Mutating a nanobody against a DNA-binding domain protein

The target is the methylated-DNA-[protein]-cysteine S-methyltransferase DNA binding domain-containing protein of Terasakiispira papahanaumokuakeensis.

Target sequence: MSPGLARLVEVLALLPPGRLMTYGELARQAALGSPRMSARLLGQLPDRERLPWWRIVNAQRRISEHGAQDEQHQRLAEEGLLPDTRGRYPISAFWP

Starting nanobody, numbered sequentially along the chain: QVQLQESGGGLVQAGGSLRLSCTASGRTSSINVMGWFRQAPGKDREFVAAIGWRTGLTDNAGSVKGRFTISRDNAKNTVYLQMNSLKPEDTAVYYCAALVVTVGDDPGVYDYWGQGTQVTVSS

Predicted structure:
Amino acid sequence: MSPGLARLVEVLALLPPGRLMTYGELARQAALGSPRMSARLLGQLPDRERLPWWRIVNAQRRISEHGAQDEQHQRLAEEGLLPDTRGRYPISAFWP
Amino acid sequence: QVQLQESGGGLVQAGGSLRLSCTASGRTSSINVMGWFRQAPGKDREFVAAIGWRTGLTDNAGSVKGRFTISRDNAKNTVYLQMNSLKPEDTAVYYCAALVVTVGDDPGVYDYWGQGTQVTVSS
Repeated sequence: MSPGLARLVEVLALLPPGRLMTYGELARQAALGSPRMSARLLGQLPDRERLPWWRIVNAQRRISEHGAQDEQHQRLAEEGLLPDTRGRYPISAFWP
Repeated sequence: QVQLQESGGGLVQAGGSLRLSCTASGRTSSINVMGWFRQAPGKDREFVAAIGWRTGLTDNAGSVKGRFTISRDNAKNTVYLQMNSLKPEDTAVYYCAALVVTVGDDPGVYDYWGQGTQVTVSS
């Protein structure tokens, strides 16, 4: 496992249920070079059932078009997170 | 494989303090997160605190926030739980746990658990 992926795994493992993080904040917490790097490494996760990739949204607080959008929406809804009519998640949910 | 050994449990009066230790052995370079959980009699095991092995990022359960502090000493492969202002409600068996994540040909993620250490807080 690359050092960057290992740091990203640590951040995800600590991100609590019902809380969100942007790709940019994920990159900052994991000491990655860019939000694009955090998105790339999310595609390489070794344990997608226990590592909460679904809690990561874009800077507009919306789900990105990555191919698993419906699953992401469903998992967030199970945690009590619902978007507004414009697809934006509440700012109060963002962690830390 | 990773093996975890807790120590530091015991009997303490309410308002007192204890420090738990958990030392990891085996393939410790593969550890991603170390954490503490607790289980009181008749209740489900609950999360207490966790720390990222490399990042030092921490998370604490709301019920212990401000009273318990998790820390690490990577040179000793050890995590600590400093428990202050202890209450009778903190009485439980405390378990150390490790998250290990692998990529490529290795097996999937392993969760390793210690045997537990009893903490009893008397009034």

Every structure and binding outcome here is a computed prediction, with no laboratory measurement behind it.

Q: What happens when the nanobody takes Asn32Tyr in CDR1 and Asp59Ser in CDR2?

A: Predicted binding is greatly improved. Asn32 rests only on target Val9, whereas Tyr32 spreads across Met1, Ala6, Val9 and Glu10, although the binder's Val101 loses Val9. Ser59, like the aspartate, lies against target Leu14 and Trp95. A broad ring plausibly suits the first patch and an uncharged residue the greasy second, but their shares cannot be separated. This variant becomes the parent.

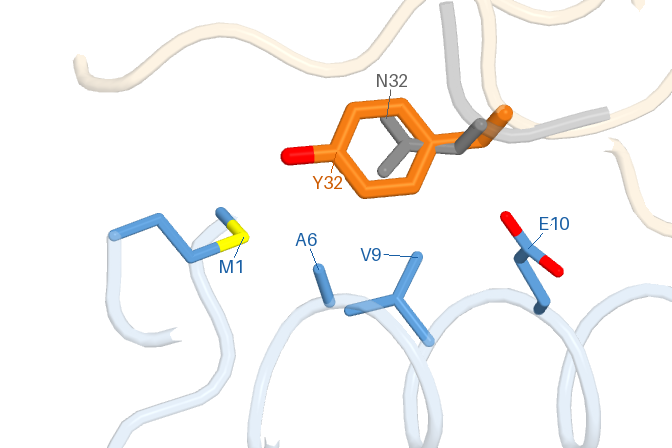
Asn32Tyr beside target Met1, Ala6, Val9 and Glu10, with the old side chain gray, the new one orange and target residues blue. The close-ups each come from a single predicted structure, whose polar contacts are dashed; the text counts only contacts that most of the models share.

Q: How does this parent respond to Gly52Arg in CDR2 with Gly108Ser in CDR3?

A: Predicted affinity falls sharply, and the parent stays. Gly52 grazes target Glu10 and Leu14, while Gly108 makes a backbone hydrogen bond to target Arg50. The variant has no reliable pose to inspect. Arginine may not fit at 52, or the loops may need glycine's backbone freedom.

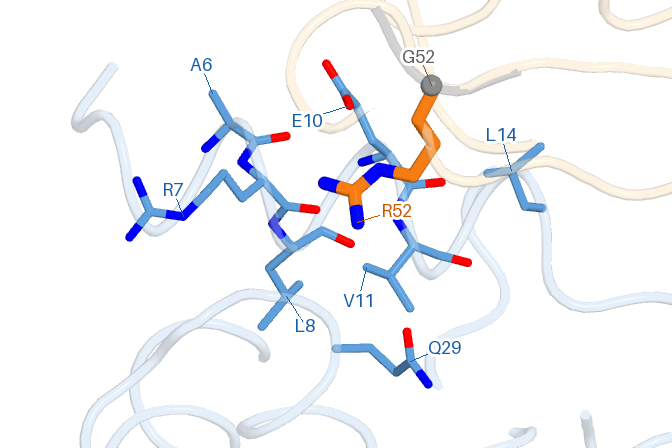
Gly52Arg, overlaid on the parent's pose, near target Glu10, Val11 and Leu14.

Q: What about Tyr32Trp together with Leu57Lys in CDR2?

A: The pair is predicted to weaken binding severely and is dropped. In the parent, Tyr32 covers the start of the target chain, and Leu57 nestles against target Val11, Leu14 and Trp95. The new complex is uncertain, but lysine would bring charge to a hydrophobic patch, and tryptophan may be too bulky at 32.

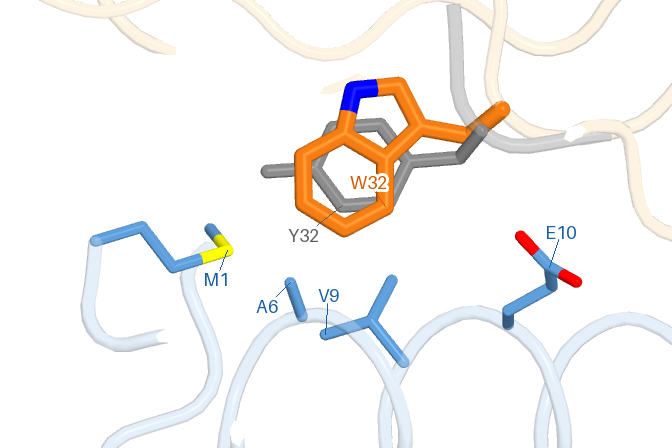
Tyr32Trp with target Met1, Ala6, Val9 and Glu10.

Q: Suppose CDR2 takes two serines, Thr55Ser and Leu57Ser?

A: Predicted binding is greatly reduced, so neither is kept. Thr55 sits against target Arg7 and Glu10, hydrogen bonding to the glutamate through both backbone and side chain. Serine keeps the hydroxyl but lacks the methyl, and at 57 it gives up most of leucine's nonpolar surface. Lost packing is a reasonable guess, though no dependable pose confirms it.

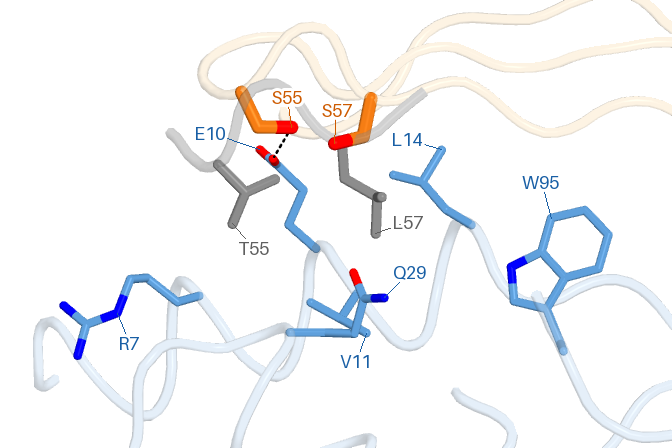
Thr55Ser and Leu57Ser near target Arg7, Glu10, Val11, Leu14 and Trp95.

Q: Where do Leu57Arg and, in CDR3, Val109Gly lead?

A: To a variant far inferior by the score, leaving the parent in place. Its docking is unresolved. Val109 only brushes target Arg50 in the parent, so suspicion falls on the charge replacing Leu57 beside target Val11, Leu14 and Trp95. Glycine could also loosen CDR3.

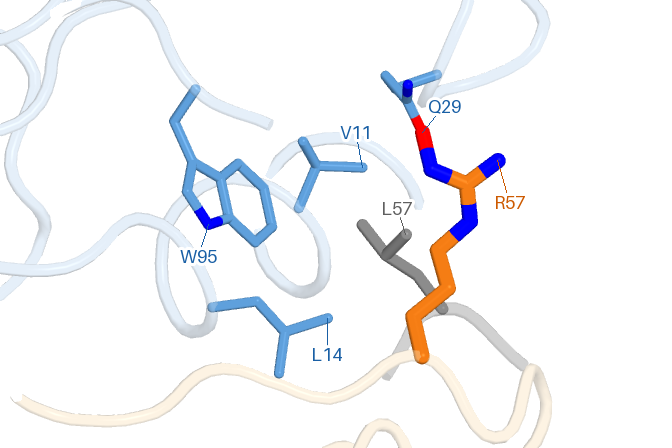
Leu57Arg with target Val11, Leu14, Gln29 and Trp95.

Q: What comes of Leu57Val with Val101Tyr in CDR3?

A: Predicted affinity rises, and both mutations enter the parent. Val57 keeps target Leu14 but lets go of Val11 and Trp95. Tyr101 lies against target Pro46, as valine did, and the binder's Val109 picks up target Asp47. These contacts do not clearly explain the gain, although aromatic rings often pair well with proline.

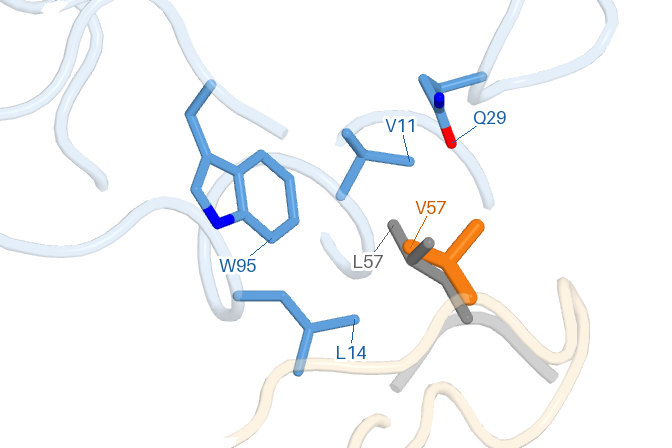
Leu57Val with target Val11, Leu14, Gln29 and Trp95.

Q: How do Gly52Asn and Thr58Val, both in CDR2, fare?

A: Predicted binding is much reduced, and the parent stands. Originally Gly52 skims target Glu10 and Leu14, and Thr58 skims Trp95. The variant docks differently: Asn52 meets target Leu82 and hydrogen bonds to the backbone of Pro83, while Val58's backbone bonds to target His73. New hydrogen bonds mean little alone, since these may simply reflect a poorer fit at the original site.

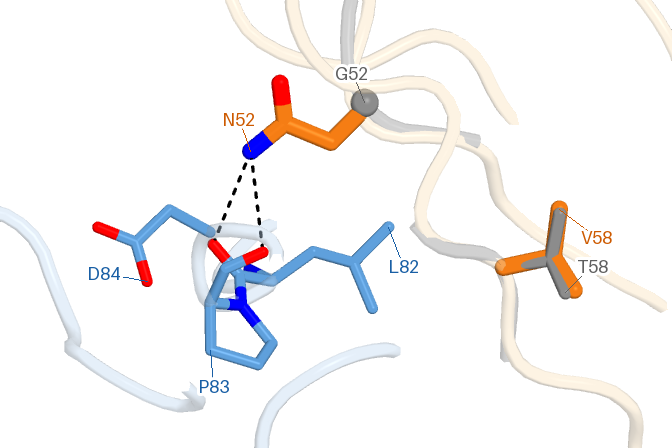
Gly52Asn and Thr58Val, with the parent overlaid on the variant's pose, near target Leu82, Pro83 and Asp84.

Q: What is the effect of Thr55Arg with Val109Trp?

A: Predicted affinity drops steeply, and both are discarded. Arginine might seem a natural partner for target Glu10, but it removes the threonine hydroxyl bonded there and brings positive charge near target Arg7. Tryptophan may crowd target Asp47 and Arg50, which Val109 touches. With no trustworthy pose, both ideas remain conjecture.

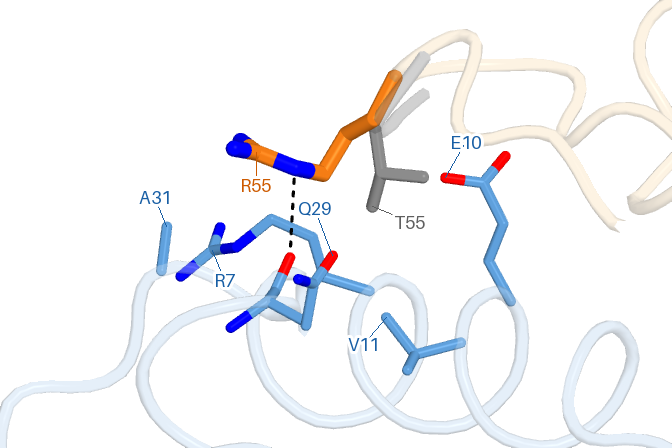
Thr55Arg near target Arg7, Glu10, Val11 and Gln29.

Q: And Gly52Lys combined with Tyr101Phe?

A: This variant is far inferior by the score and is set aside, with no settled pose. Phenylalanine keeps the ring that lies on target Pro46 and loses only the hydroxyl. Lysine adds a long, charged chain where Gly52 passes target Glu10 and Leu14. That seems the larger disturbance, but the hydroxyl's value is not tested alone.

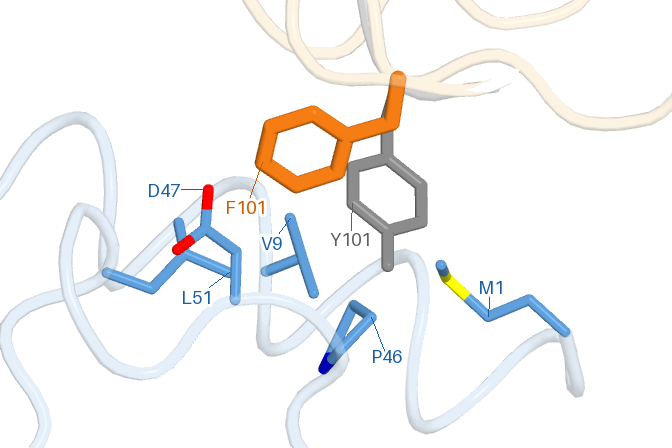
Tyr101Phe, overlaid on the parent's pose, near target Pro46, Asp47 and Leu51.

Q: What do Gly52Ala and Arg54Thr do in CDR2?

A: They are predicted to weaken binding greatly, so the parent is retained. Arg54 packs against target Glu10, forms a salt bridge with it and adds a backbone hydrogen bond. Threonine cannot supply the charge, and even alanine's methyl may be awkward at 52. The variant cannot be placed with confidence, and either could be responsible.

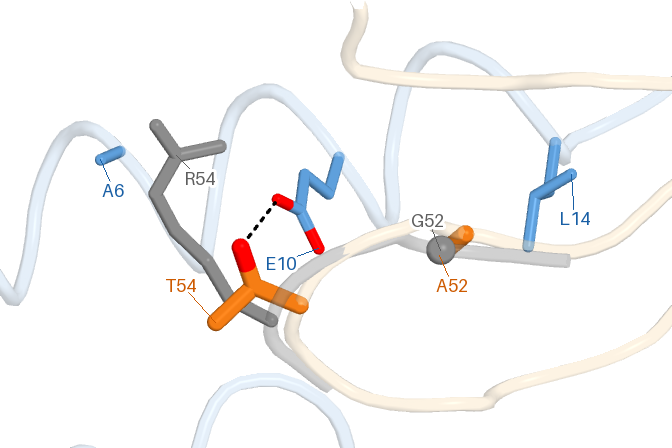
Arg54Thr and Gly52Ala with target Ala6, Glu10 and Leu14.

Q: How about Tyr32Gln with Gly52Val?

A: Predicted binding is again heavily reduced, and neither carries forward. Glutamine lacks the flat ring that covers target Met1, Ala6, Val9 and Glu10, while valine puts a branched group where glycine just reaches target Leu14. Lost coverage and crowding are both plausible, though the new arrangement is undetermined.

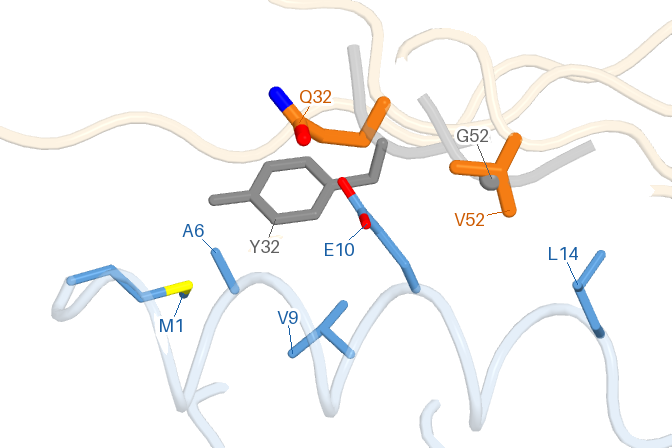
Tyr32Gln and Gly52Val near target Met1, Ala6, Val9, Glu10 and Leu14.

Q: What follows from two acids, Val33Asp in CDR1 and Val109Glu in CDR3?

A: A large fall in predicted affinity, so the parent remains. Val33 leans on target Leu14, a poor neighbour for a carboxylate. Val109 touches target Arg50, which could attract glutamate, but also Asp47, which could repel it. No credible pose emerges to show which matters.

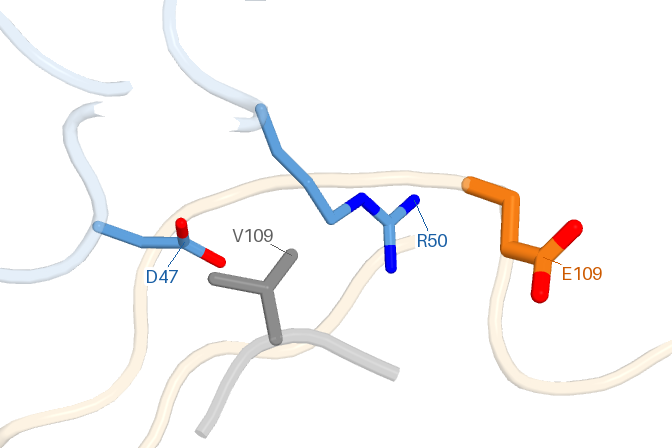
Val109Glu, overlaid on the parent's pose, with target Asp47 and Arg50.

Q: What if Thr55Arg is paired with Gly52Thr?

A: The result is far inferior by the score and is not kept. The complex is poorly defined, but both mutations alter the stretch that holds target Glu10, removing Thr55's hydroxyl and enlarging Gly52. Each also changes a position altered in earlier failures, so neither can be singled out.

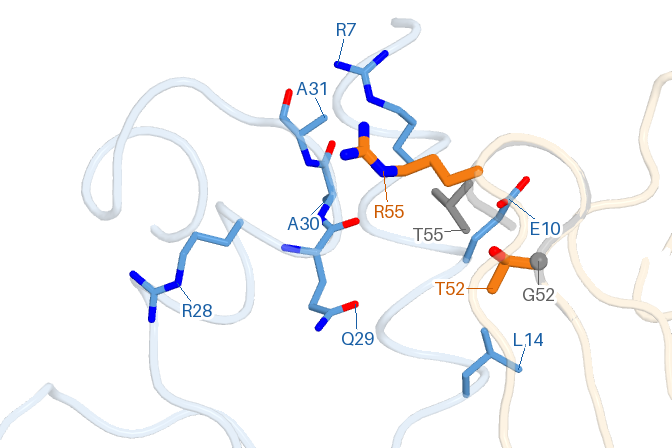
Thr55Arg and Gly52Thr, overlaid on the parent's pose, near target Arg7, Glu10, Leu14 and Gln29.

Q: How does the parent take Val57Ile with Val109Ala?

A: Predicted binding is reduced, and the parent is kept. Ile57 retains target Leu14 and adds Gln29. Ala109, however, loses target Asp47 and scarcely reaches Arg50, and the binder's Tyr101 shifts from target Pro46 to Asp47. The disturbance around CDR3 may outweigh the extra reach at 57.

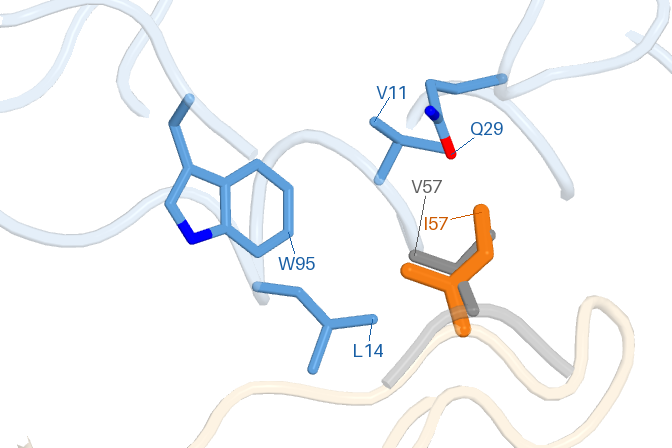
Val57Ile with target Val11, Leu14, Gln29 and Trp95.

Q: What results from Val57Leu with Leu99Phe in CDR3?

A: Predicted binding is improved, making this the new parent. Leu57 extends beyond target Leu14 to Val11, Gln29 and Trp95. Leu99 only grazed target Ala13 and Arg50, but Phe99 presses against both and against Leu51.

Nearby, Tyr101 gains target Arg50 and a hydrogen bond to the backbone of Asp47, and Val33 gains target Glu10, while Val109 gives up its packing on target Asp47 and Arg50. Fuller filling at both mutated positions probably helps, though neither is isolated.

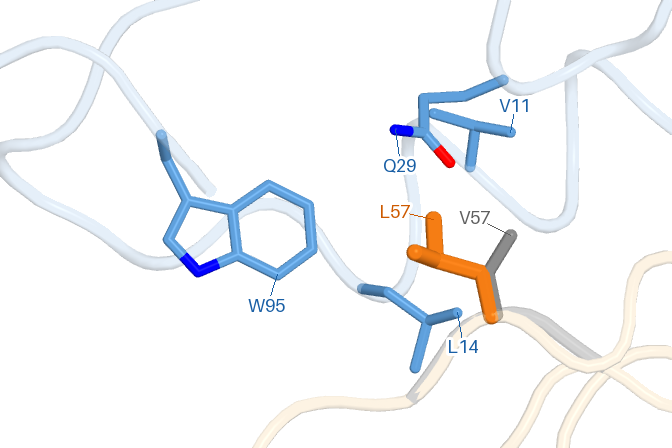
Val57Leu with target Val11, Leu14, Gln29 and Trp95.

Q: What happens with Leu57Val and Tyr101Val?

A: Predicted affinity falls a long way, and the parent holds. Val57 touches only target Leu14. Tyr101 spanned target Met1, Val9, Pro46, Asp47, Arg50 and Leu51, whereas valine keeps just Met1 and Pro46 and loses the hydrogen bond. Phe99 also loses its packing, although Val109 gains target Asp47, Arg50 and Leu51. Since Val57 appeared in an earlier improvement, the missing tyrosine is the likelier cause, perhaps because it helps seat Phe99.

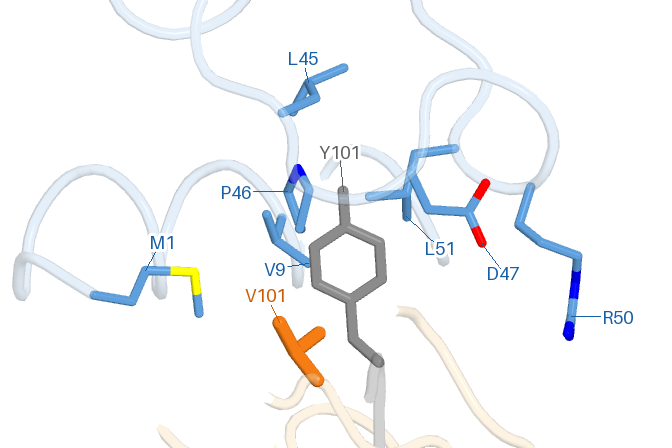
Tyr101Val with target Met1, Val9, Pro46, Asp47, Arg50 and Leu51.

Q: What about Ala50Phe and Ile51Tyr at the start of CDR2?

A: Together they are predicted to weaken binding greatly, and both are rejected. The original residues make only glancing contact with target Leu14, and the variant gives no convincing pose. Slight contact need not mean spare room, and two rings could crowd the interface or distort the nanobody itself.

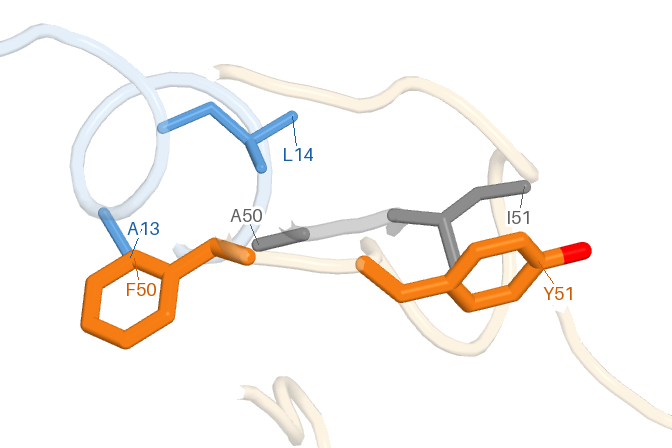
Ala50Phe and Ile51Tyr near target Ala13 and Leu14.

Q: How do Tyr32Arg and Phe99Thr compare with the parent?

A: Predicted binding is greatly reduced, and the parent stays. Arginine might reach target Glu10, but it replaces the ring that also covers Met1, Ala6 and Val9. Threonine is probably too small to span target Ala13, Arg50 and Leu51 as Phe99 does. The pose is uncertain, so these losses are inferred.

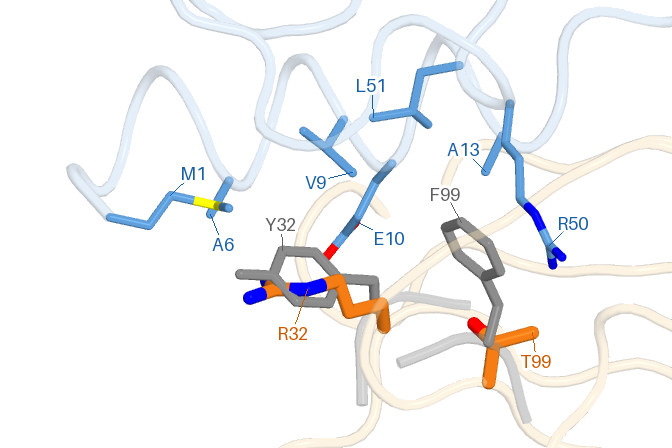
Tyr32Arg and Phe99Thr with target Met1, Ala6, Val9, Glu10, Ala13, Arg50 and Leu51.

The best design overall is the parent produced by Val57Leu and Leu99Phe. Relative to the start it carries Asn32Tyr, Asp59Ser, Leu99Phe and Val101Tyr, with leucine restored at 57. Its predicted binding is greatly improved, and its interface is modelled with confidence.

Final sequence: QVQLQESGGGLVQAGGSLRLSCTASGRTSSIYVMGWFRQAPGKDREFVAAIGWRTGLTSNAGSVKGRFTISRDNAKNTVYLQMNSLKPEDTAVYYCAAFVYTVGDDPGVYDYWGQGTQVTVSS

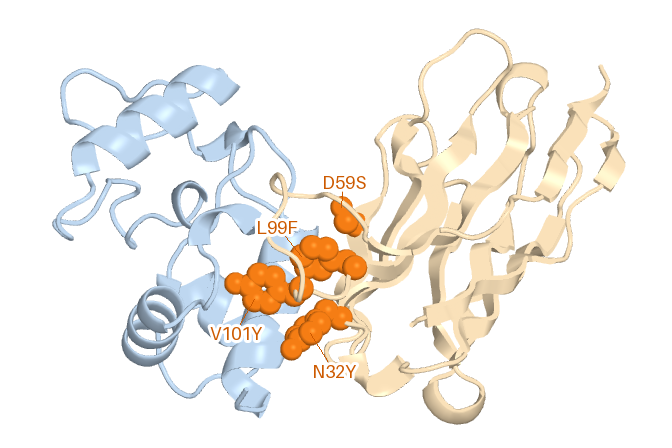
The final complex, with the target pale blue, the binder pale orange and side chains that differ from the start as orange spheres.

What, then, does this target want? The predictions favor aromatic side chains over its largely nonpolar surfaces. Binder Tyr32 covers target Met1, Ala6, Val9 and Glu10, and Phe99 meets target Ala13, Arg50 and Leu51. Tyr101 reaches from target Met1 and Val9 to the loop bearing Pro46 and Asp47, where it adds a hydrogen bond.

They also favor keeping partners for two target charges. Glu10, on a helix, takes backbone hydrogen bonds from binder Trp53, Arg54 and Thr55, along with Arg54's salt bridge and Thr55's hydroxyl. Target Arg50 is held by a salt bridge from Asp111, the backbone of Val109 and packing from Pro107. Around target Leu14, the favored binder residues are valine at 33, leucine or valine at 57, and serine at 59, which in the final model bonds to Leu14's backbone.

The predictions argue against any side chain at binder position 52, charged or small polar residues at 57, rings at 50 and 51, acids at 33 and 109, and replacing Tyr32, Arg54, Thr55, Phe99 or Tyr101 with the residues tried. Every mutation came with a partner, so these warnings describe combinations and do not prove any single substitution harmful.